A nanobody against an Lrp/AsnC family transcriptional regulator

The surface covered by this nanobody lay on an Lrp/AsnC family transcriptional regulator from the Stenosarchaea group. It comprised two helical stretches and the loops beside them, where acidic side chains mixed with aromatic and aliphatic ones. All structures and outcomes here were computed, so better and worse describe predicted interfaces rather than measured affinities.

Target sequence: MTVAYVLCVVSSGTEKETLDKLSQYDGVTDSFIVYGEYDIVLKIEVDSTDELRKFMTDVVRNIPAIERTTTLITI

Starting nanobody: QVQLQESGGGLVQPGGSLRLSCAASGDTFLITQMGWYRQAPGHQRELVAVKAPKGEPEYTESVKGRFTISRDNARKMVYLQMNSLKPEDTAVYYCNAITGSYYGGREEKYAYWGQGTQVTVSS

Here is the predicted structure of the unmutated complex.
């Protein structure tokens, strides 16, 4: 079990659309639009760090509205 | 890629109950929806129930109030509790999963199916 929080900066006006896309995945157990330096916070629960990397590659990094991410993996 | 394995089918009398189980393995982190479909001989495969991680499950009208879909995300399982079974519920029941990934900025969805489990409701 790998638990991570992914903080996203997205294009202006795309927050809800992007949240809706990301929240549909089994591995995204919580998601929020937030105020501050970041626009979206995701809580991600997957079986391994390899699965986290694949999720970032196959989903998050390929969504055009997502401009920048910061990943915090819990210990 | 996702693999699905159903279990729990069998023979039951009208009015009886069965619980179907489906275990998912492989790239389960890409799953966005799981569900159950059924196919009787000579008929098209039809939706029975679907469940996304968020929102309410959806059921075909003929099973509402009798069937309940549920999920155990930690175990990568989906279940179908079938109560008040009728002869017309006789079919092969298939587990289904939908995955999503992005390529070139576009979402691509794929469907995966189990081998099926026979449910027979007869006097």

Numbering runs sequentially along each chain, without an antibody scheme, and residues belong to the binder unless marked as the target's. Each design was made from, and compared with, the best so far, called the reference.

Design 1 made the replacement G26L in CDR1, where the glycine grazed target E51. It was predicted to bind worse. The leucine found no lasting contact, so it may have cost the loop flexibility while offering nothing in return.

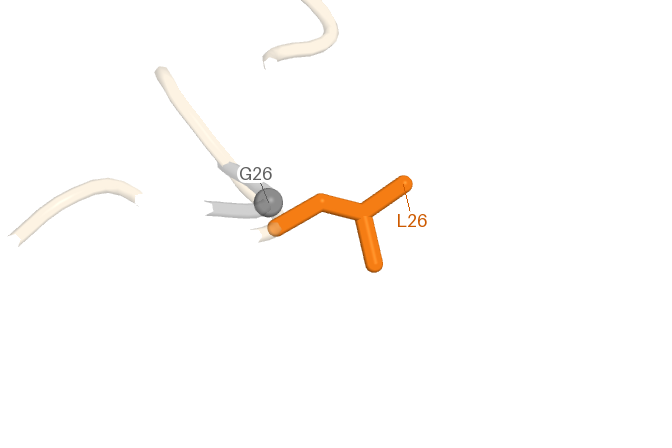
G26L is shown with the old residue in gray and the new in orange; target residues, blue in other close-ups, are too distant to appear. Dashes in these pictures mark polar contacts in a single prediction; some don't hold up in repeat predictions, and the text doesn't count them.

Design 2 combined F29Y, L30F and Y102S. In CDR1, F29 lay against target E51, K54 and F55, and L30 brushed target Y25 and V59. In CDR3, Y102 rested on target V59, N62 and I63, its backbone hydrogen-bonded to target D58 and N62. Predicted affinity was far lower, and the binder could not be placed reliably. Crowding in CDR1 or lost packing in CDR3 could have been responsible.

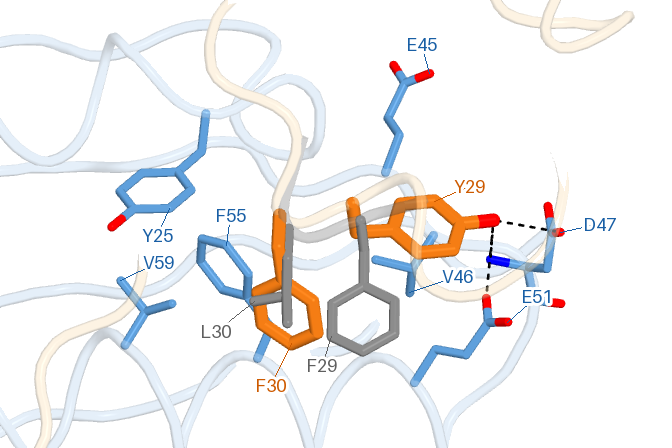
F29Y and L30F are shown with target Y25, V46, E51, F55 and V59.

Design 3 paired T28Y with I31H. T28 only skimmed target D26, whereas I31 packed against it and shared a main-chain hydrogen bond with it. The modelled interface deteriorated sharply, leaving no dependable pose. The larger rings perhaps did not fit beside this target loop.

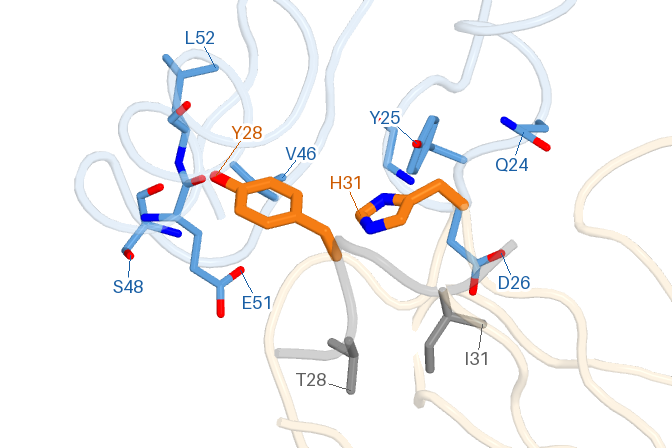
T28Y and I31H are laid onto the earlier pose, near target Y25, D26, G27 and E51.

Design 4 returned to the glycine near target E51 with G26N. By the model, it was much less likely to bind. The asparagine made no stable contact, and P53 came away from target Q24. With polar and nonpolar replacements both unfavorable, the loop probably relied on the backbone freedom of glycine.

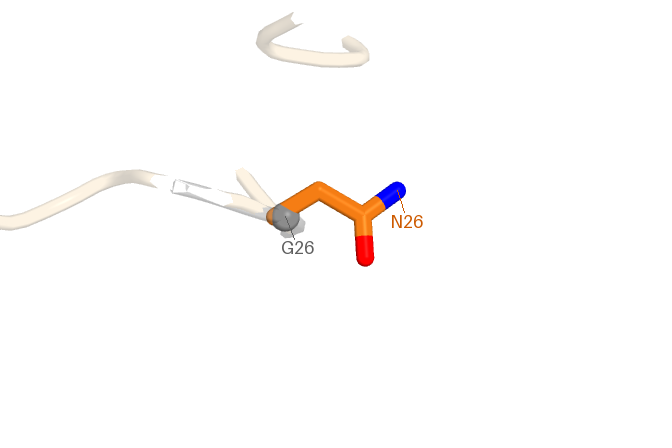
G26N is shown with no target residue close enough to draw.

Design 5 introduced G100F in CDR3, where the backbone hydrogen-bonded to target Y25. The replacement was predicted to be strongly deleterious. No reliable pose emerged, suggesting that the backbone ran too close to the target to leave room for a ring.

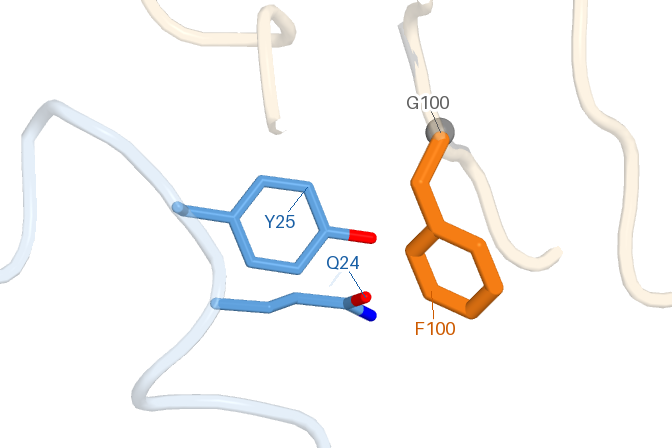
G100F is laid onto the earlier pose beside target Q24 and Y25.

Design 6 used Y102I to replace the ring lying on target V59, N62 and I63. The change was predicted to be neutral and was not kept. Isoleucine preserved that packing and the backbone bonds to target D58 and N62, although G100 lost its bond to target Y25. A substantial aliphatic side chain could apparently stand in for the ring.

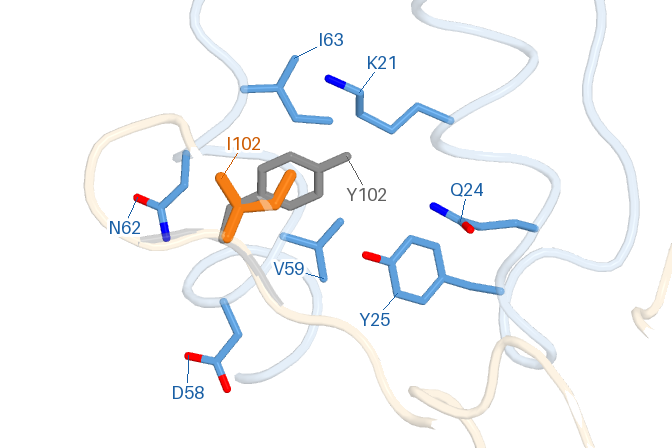
Y102I is shown with target D58, V59, N62 and I63.

Design 7 joined L30F, at the edge of target Y25 and V59, with T32P, where threonine lay against target Q24 and Y25. It was predicted to bind far worse, and its placement was uncertain. Proline may have distorted CDR1, or phenylalanine may have been too bulky.

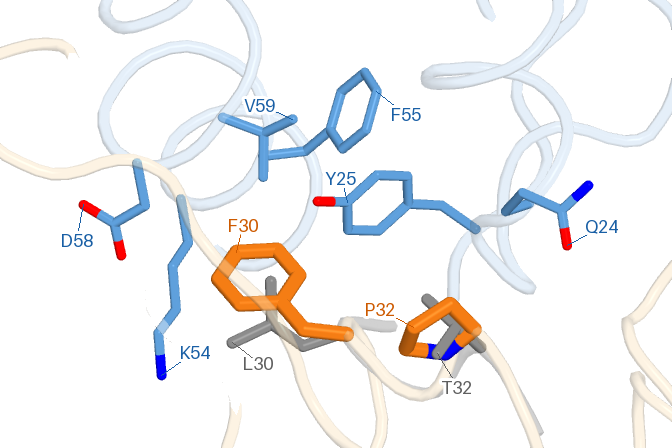
L30F and T32P are shown with target Q24, Y25, F55 and V59.

Design 8 carried T32I, K54R and G100A. T32 had contacted target Q24 and Y25, the binder's K54 in CDR2 had leaned on target S23, and the G100 backbone had bonded to target Y25. The modelled interface improved, and this became the reference. I32 kept the same partners, R54 hydrogen-bonded to the backbone of target Y25, D26 and V28, and A100 added packing against target Y25. P53 lost contact with target Q24, and framework K76 lost its salt bridge to target D47. Arginine's branched hydrogen-bond donors plausibly suited the exposed loop backbone, though no replacement was tested alone.

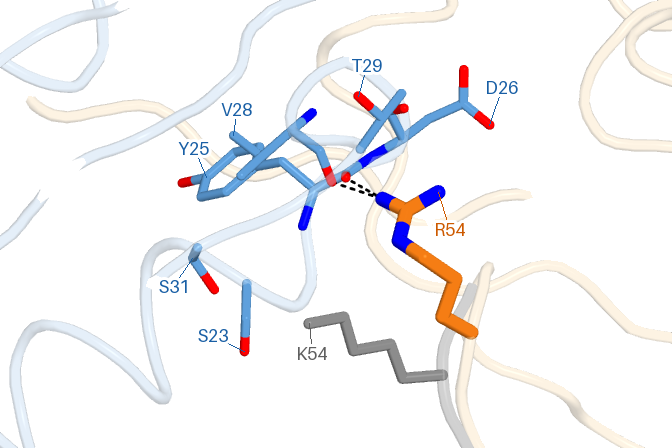
K54R is shown with target S23, Y25, D26 and V28.

Design 9 altered CDR1 with D27L, T28H and F29T. In the reference, D27 formed a salt bridge with target K54, T28 grazed target D26, and F29 sat among target V46, E51, K54 and F55, its backbone bonded to target G27. Predicted affinity was much lower. L27 still touched target K54, H28 bonded to target D47 and R54 gained a bond to target S23, but T29 retained only target V46 and E51. The new bonds apparently could not offset losing the charge pair and aromatic packing.

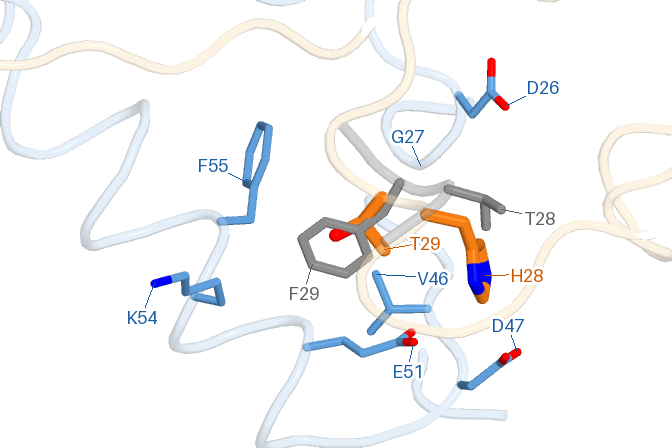
F29T and T28H are shown with target V46, D47, E51, K54 and F55.

Design 10 combined L30V and S101N. The leucine had lightly touched target Y25, F55 and V59, and the serine had rested against target D58. The pair was predicted to be strongly deleterious. V30 packed against target Y25, while N101 had no steady partner. Both changes may have loosened the hold on the helix bearing target F55, D58 and V59.

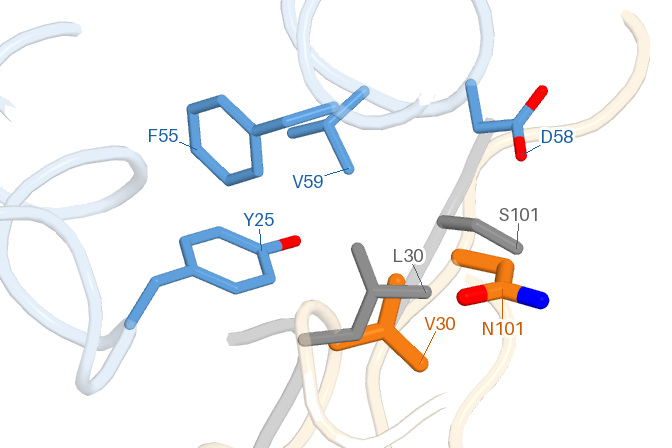
L30V and S101N are shown with target Y25, F55, D58 and V59.

Design 11 made the replacement I31V, at the residue whose main chain bonded to target D26. It was predicted to bind worse. That bond survived and K76 regained its salt bridge with target D47, so the contacts did not explain the decline.

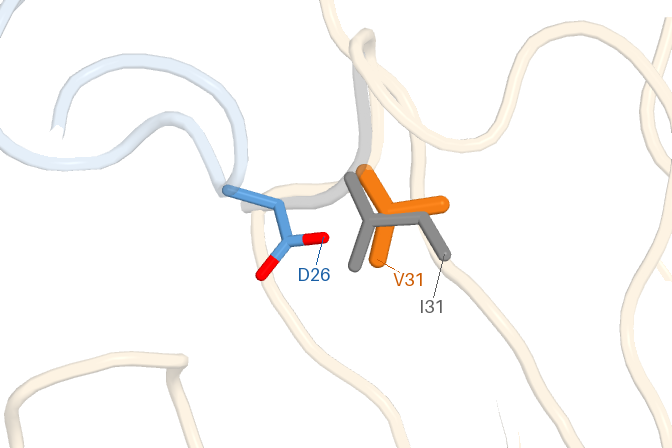
I31V is shown beside target D26.

Design 12 brought together L30G, P53V and S101R. L30 had brushed target Y25, F55 and V59, P53 had lain on target D26, and S101 on target D58. The modelled interface deteriorated greatly. V53 spread across target Q24, Y25 and D26, and R101 formed a salt bridge with target D58, but G30 hardly reached the target. F29 shifted from target E51 toward target D58, and R54 traded its bonds to target Y25 and V28 for target S23. Removing the leucine or disturbing CDR2 may have outweighed the gains.

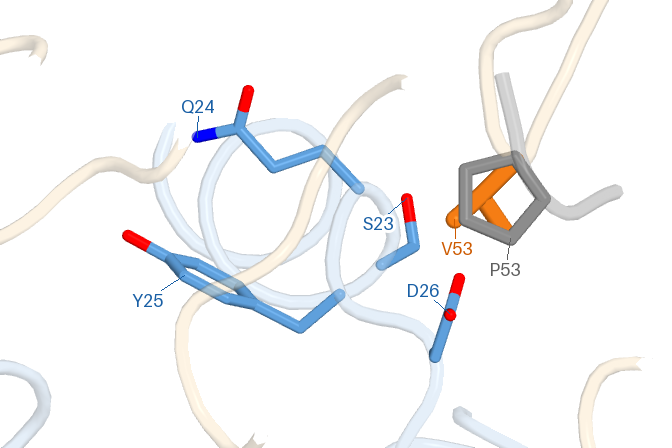
P53V is shown with target S23, Q24, Y25 and D26.

Design 13 paired A100G with S101R, where alanine had packed and bonded to target Y25 and serine had touched target D58. Predicted affinity was higher, making this the reference. G100 now only skimmed target Y25 and V59, R101 lay against target D58, and E107 gained a hydrogen bond to target Q24. A positive charge beside the aspartate may have helped, though no salt bridge appeared. The result suggested that R101 alone had not caused the decline in design 12.

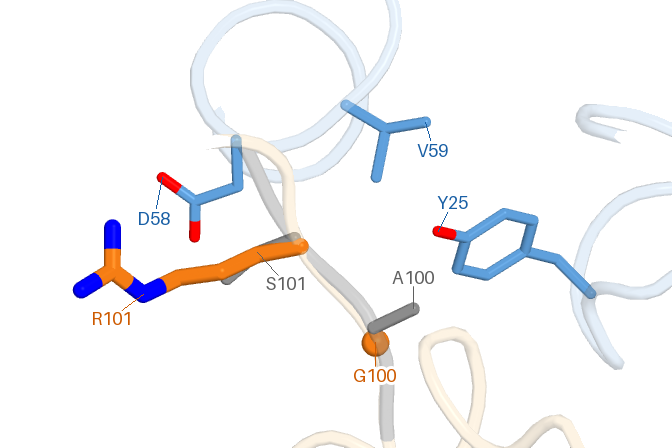
A100G and S101R are shown with target Y25, D58 and V59.

Design 14 changed residues around target Y25 with L30A, G100Y and E107L. L30 packed against that tyrosine, G100 grazed it, and E107 hydrogen-bonded to it and to target Q24. The model made binding far less likely and gave no trustworthy pose. This echoed the earlier ring at position 100, although lost packing and hydrogen bonds could also have contributed.

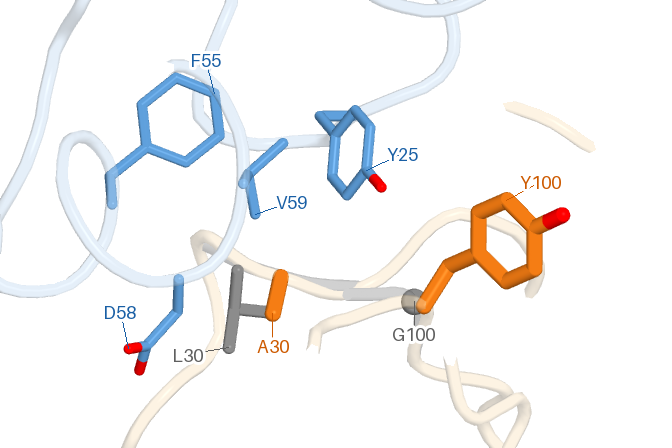
G100Y and L30A are shown with target Y25, F55, D58 and V59.

Design 15 combined F29R and I32L, replacing the ring among target V46, E51, K54 and F55 and the isoleucine on target Q24 and Y25. It was predicted to bind worse. L32 kept the same partners, and R29 formed a salt bridge with target E51 but no longer touched target K54. D27 also lost its bridge to that lysine, and E107 its bond to target Q24. Arginine may have repelled the lysine while filling the site less well.

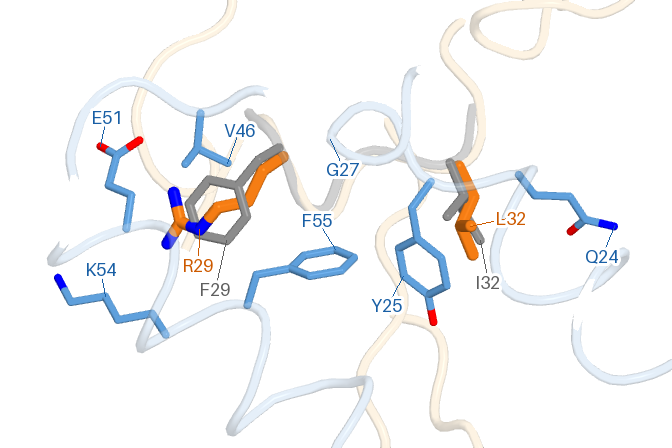
F29R and I32L are shown with target Q24, Y25, V46, E51, K54 and F55.

Design 16 introduced P53S in CDR2, where proline rested against target D26. The replacement was predicted to be beneficial and was carried into the new reference. Serine hydrogen-bonded to target D26, I31 gained packing on the same residue, and K76 moved its salt bridge from there to target D47. R54 lost its bond to target Y25. A small hydroxyl donor probably suited the carboxylate better than a nonpolar ring did.

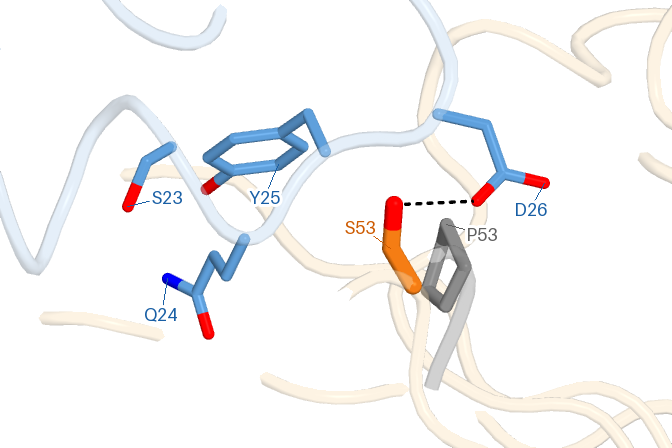
P53S is shown with target S23, Q24, Y25 and D26.

Design 17 carried G26R, D27E and S53E. G26 had grazed target E51, D27 had paired with target K54, and S53 had bonded to target D26. Predicted affinity was far lower. The binder adopted a different pose in which none of the new residues held a contact. Repulsion between E53 and target D26 was a plausible cause, as was losing the glycine.

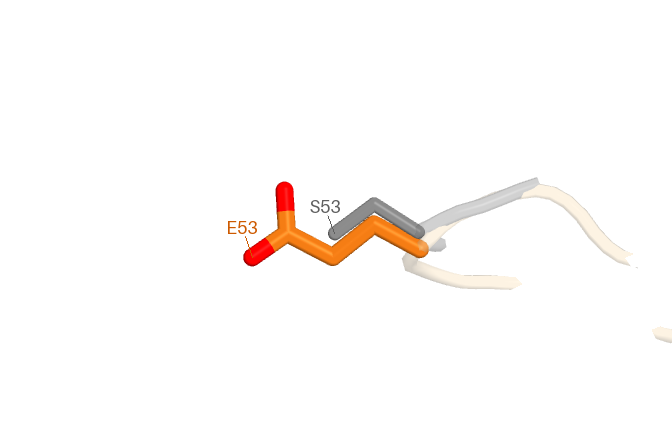
S53E is shown with the old binder laid onto the new pose and no target residue near enough to draw.

Design 18 paired Y102D with G105T. The tyrosine had covered target K21, V59, N62 and I63, and the glycine had brushed target N62 and P64. The modelled interface deteriorated. D102 kept only the main-chain bond to target D58, T105 found no stable partner, and E107 lost its bond to target Q24. R101 gained a salt bridge with target D58 but approached the like charge of target K54. Aspartate was probably too short and polar to replace the tyrosine's packing.

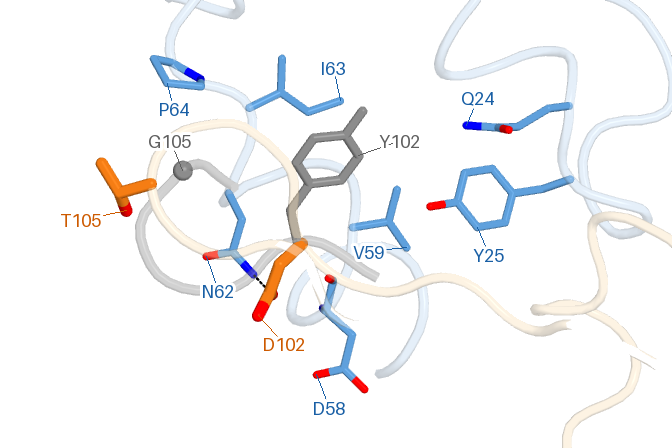
Y102D and G105T are shown with target D58, V59, N62, I63 and P64.

Design 19 combined F29Y, at the site formed by target V46, E51, K54 and F55, with Y102G, on the patch around target V59 and I63. It was predicted to bind much worse. Y29 hydrogen-bonded to target D58 but lost target V46 and G27, and G102 made only a backbone bond to target K21. Other contacts rearranged, with D27 leaving target K54 and L30 leaving target Y25. The added hydroxyl may have drawn the ring out of place while glycine stripped packing from CDR3.

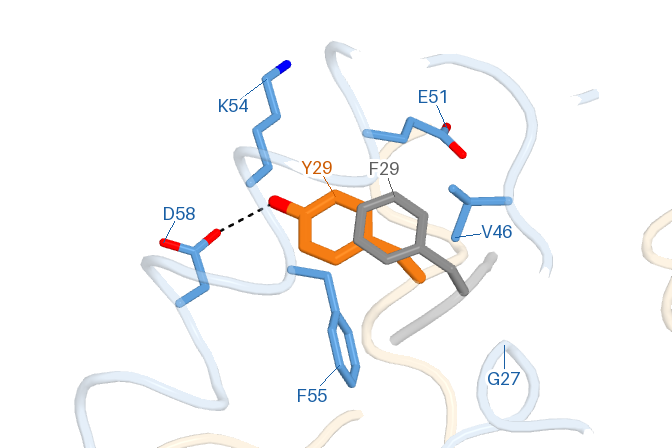
F29Y is shown with target G27, V46, E51, K54, F55 and D58.

The best overall was design 16, which was predicted to bind far better than the start and had a confidently modelled interface. It carried T32I, P53S, K54R and S101R, with position 100 restored to glycine.

Final nanobody: QVQLQESGGGLVQPGGSLRLSCAASGDTFLIIQMGWYRQAPGHQRELVAVKASRGEPEYTESVKGRFTISRDNARKMVYLQMNSLKPEDTAVYYCNAITGRYYGGREEKYAYWGQGTQVTVSS

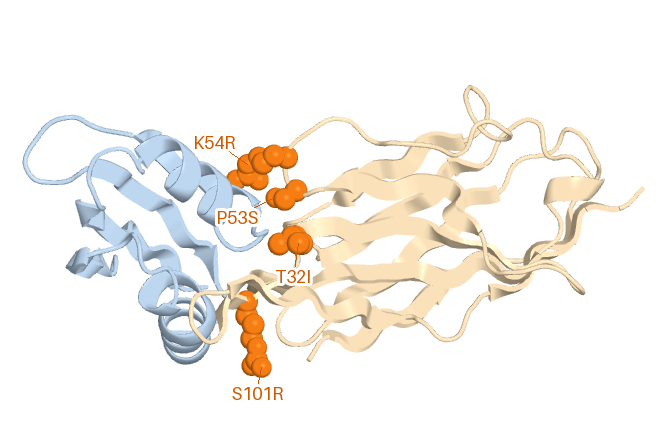
The final complex is shown with the target in pale blue, the binder in pale orange and side chains that differ from the start as orange spheres.

The predictions favored a binder with hydrophobic anchors in CDR1 and CDR3: phenylalanine at 29 against target V46, E51, K54 and F55, and tyrosine or isoleucine at 102 against target V59, N62 and I63. L30 and I32 covered target Y25, while isoleucine was preferred to valine at 31, whose backbone bonded to target D26. Polar partners completed the interface, most clearly serine at 53 for target D26. Framework R71 and K76 paired with target D26 and D47, D27 with target K54, and E107 with target Q24. Arginine at 54, facing the target's backbone, and at 101, beside target D58, was favored only in combination with other changes.

The predictions argued against replacing G26 or putting an aromatic ring at 100. With less certainty, because the replacements came in groups, they also disfavored changing F29, resizing L30, placing proline at 32, putting an acid at 53, or leaving a small or acidic residue at 102.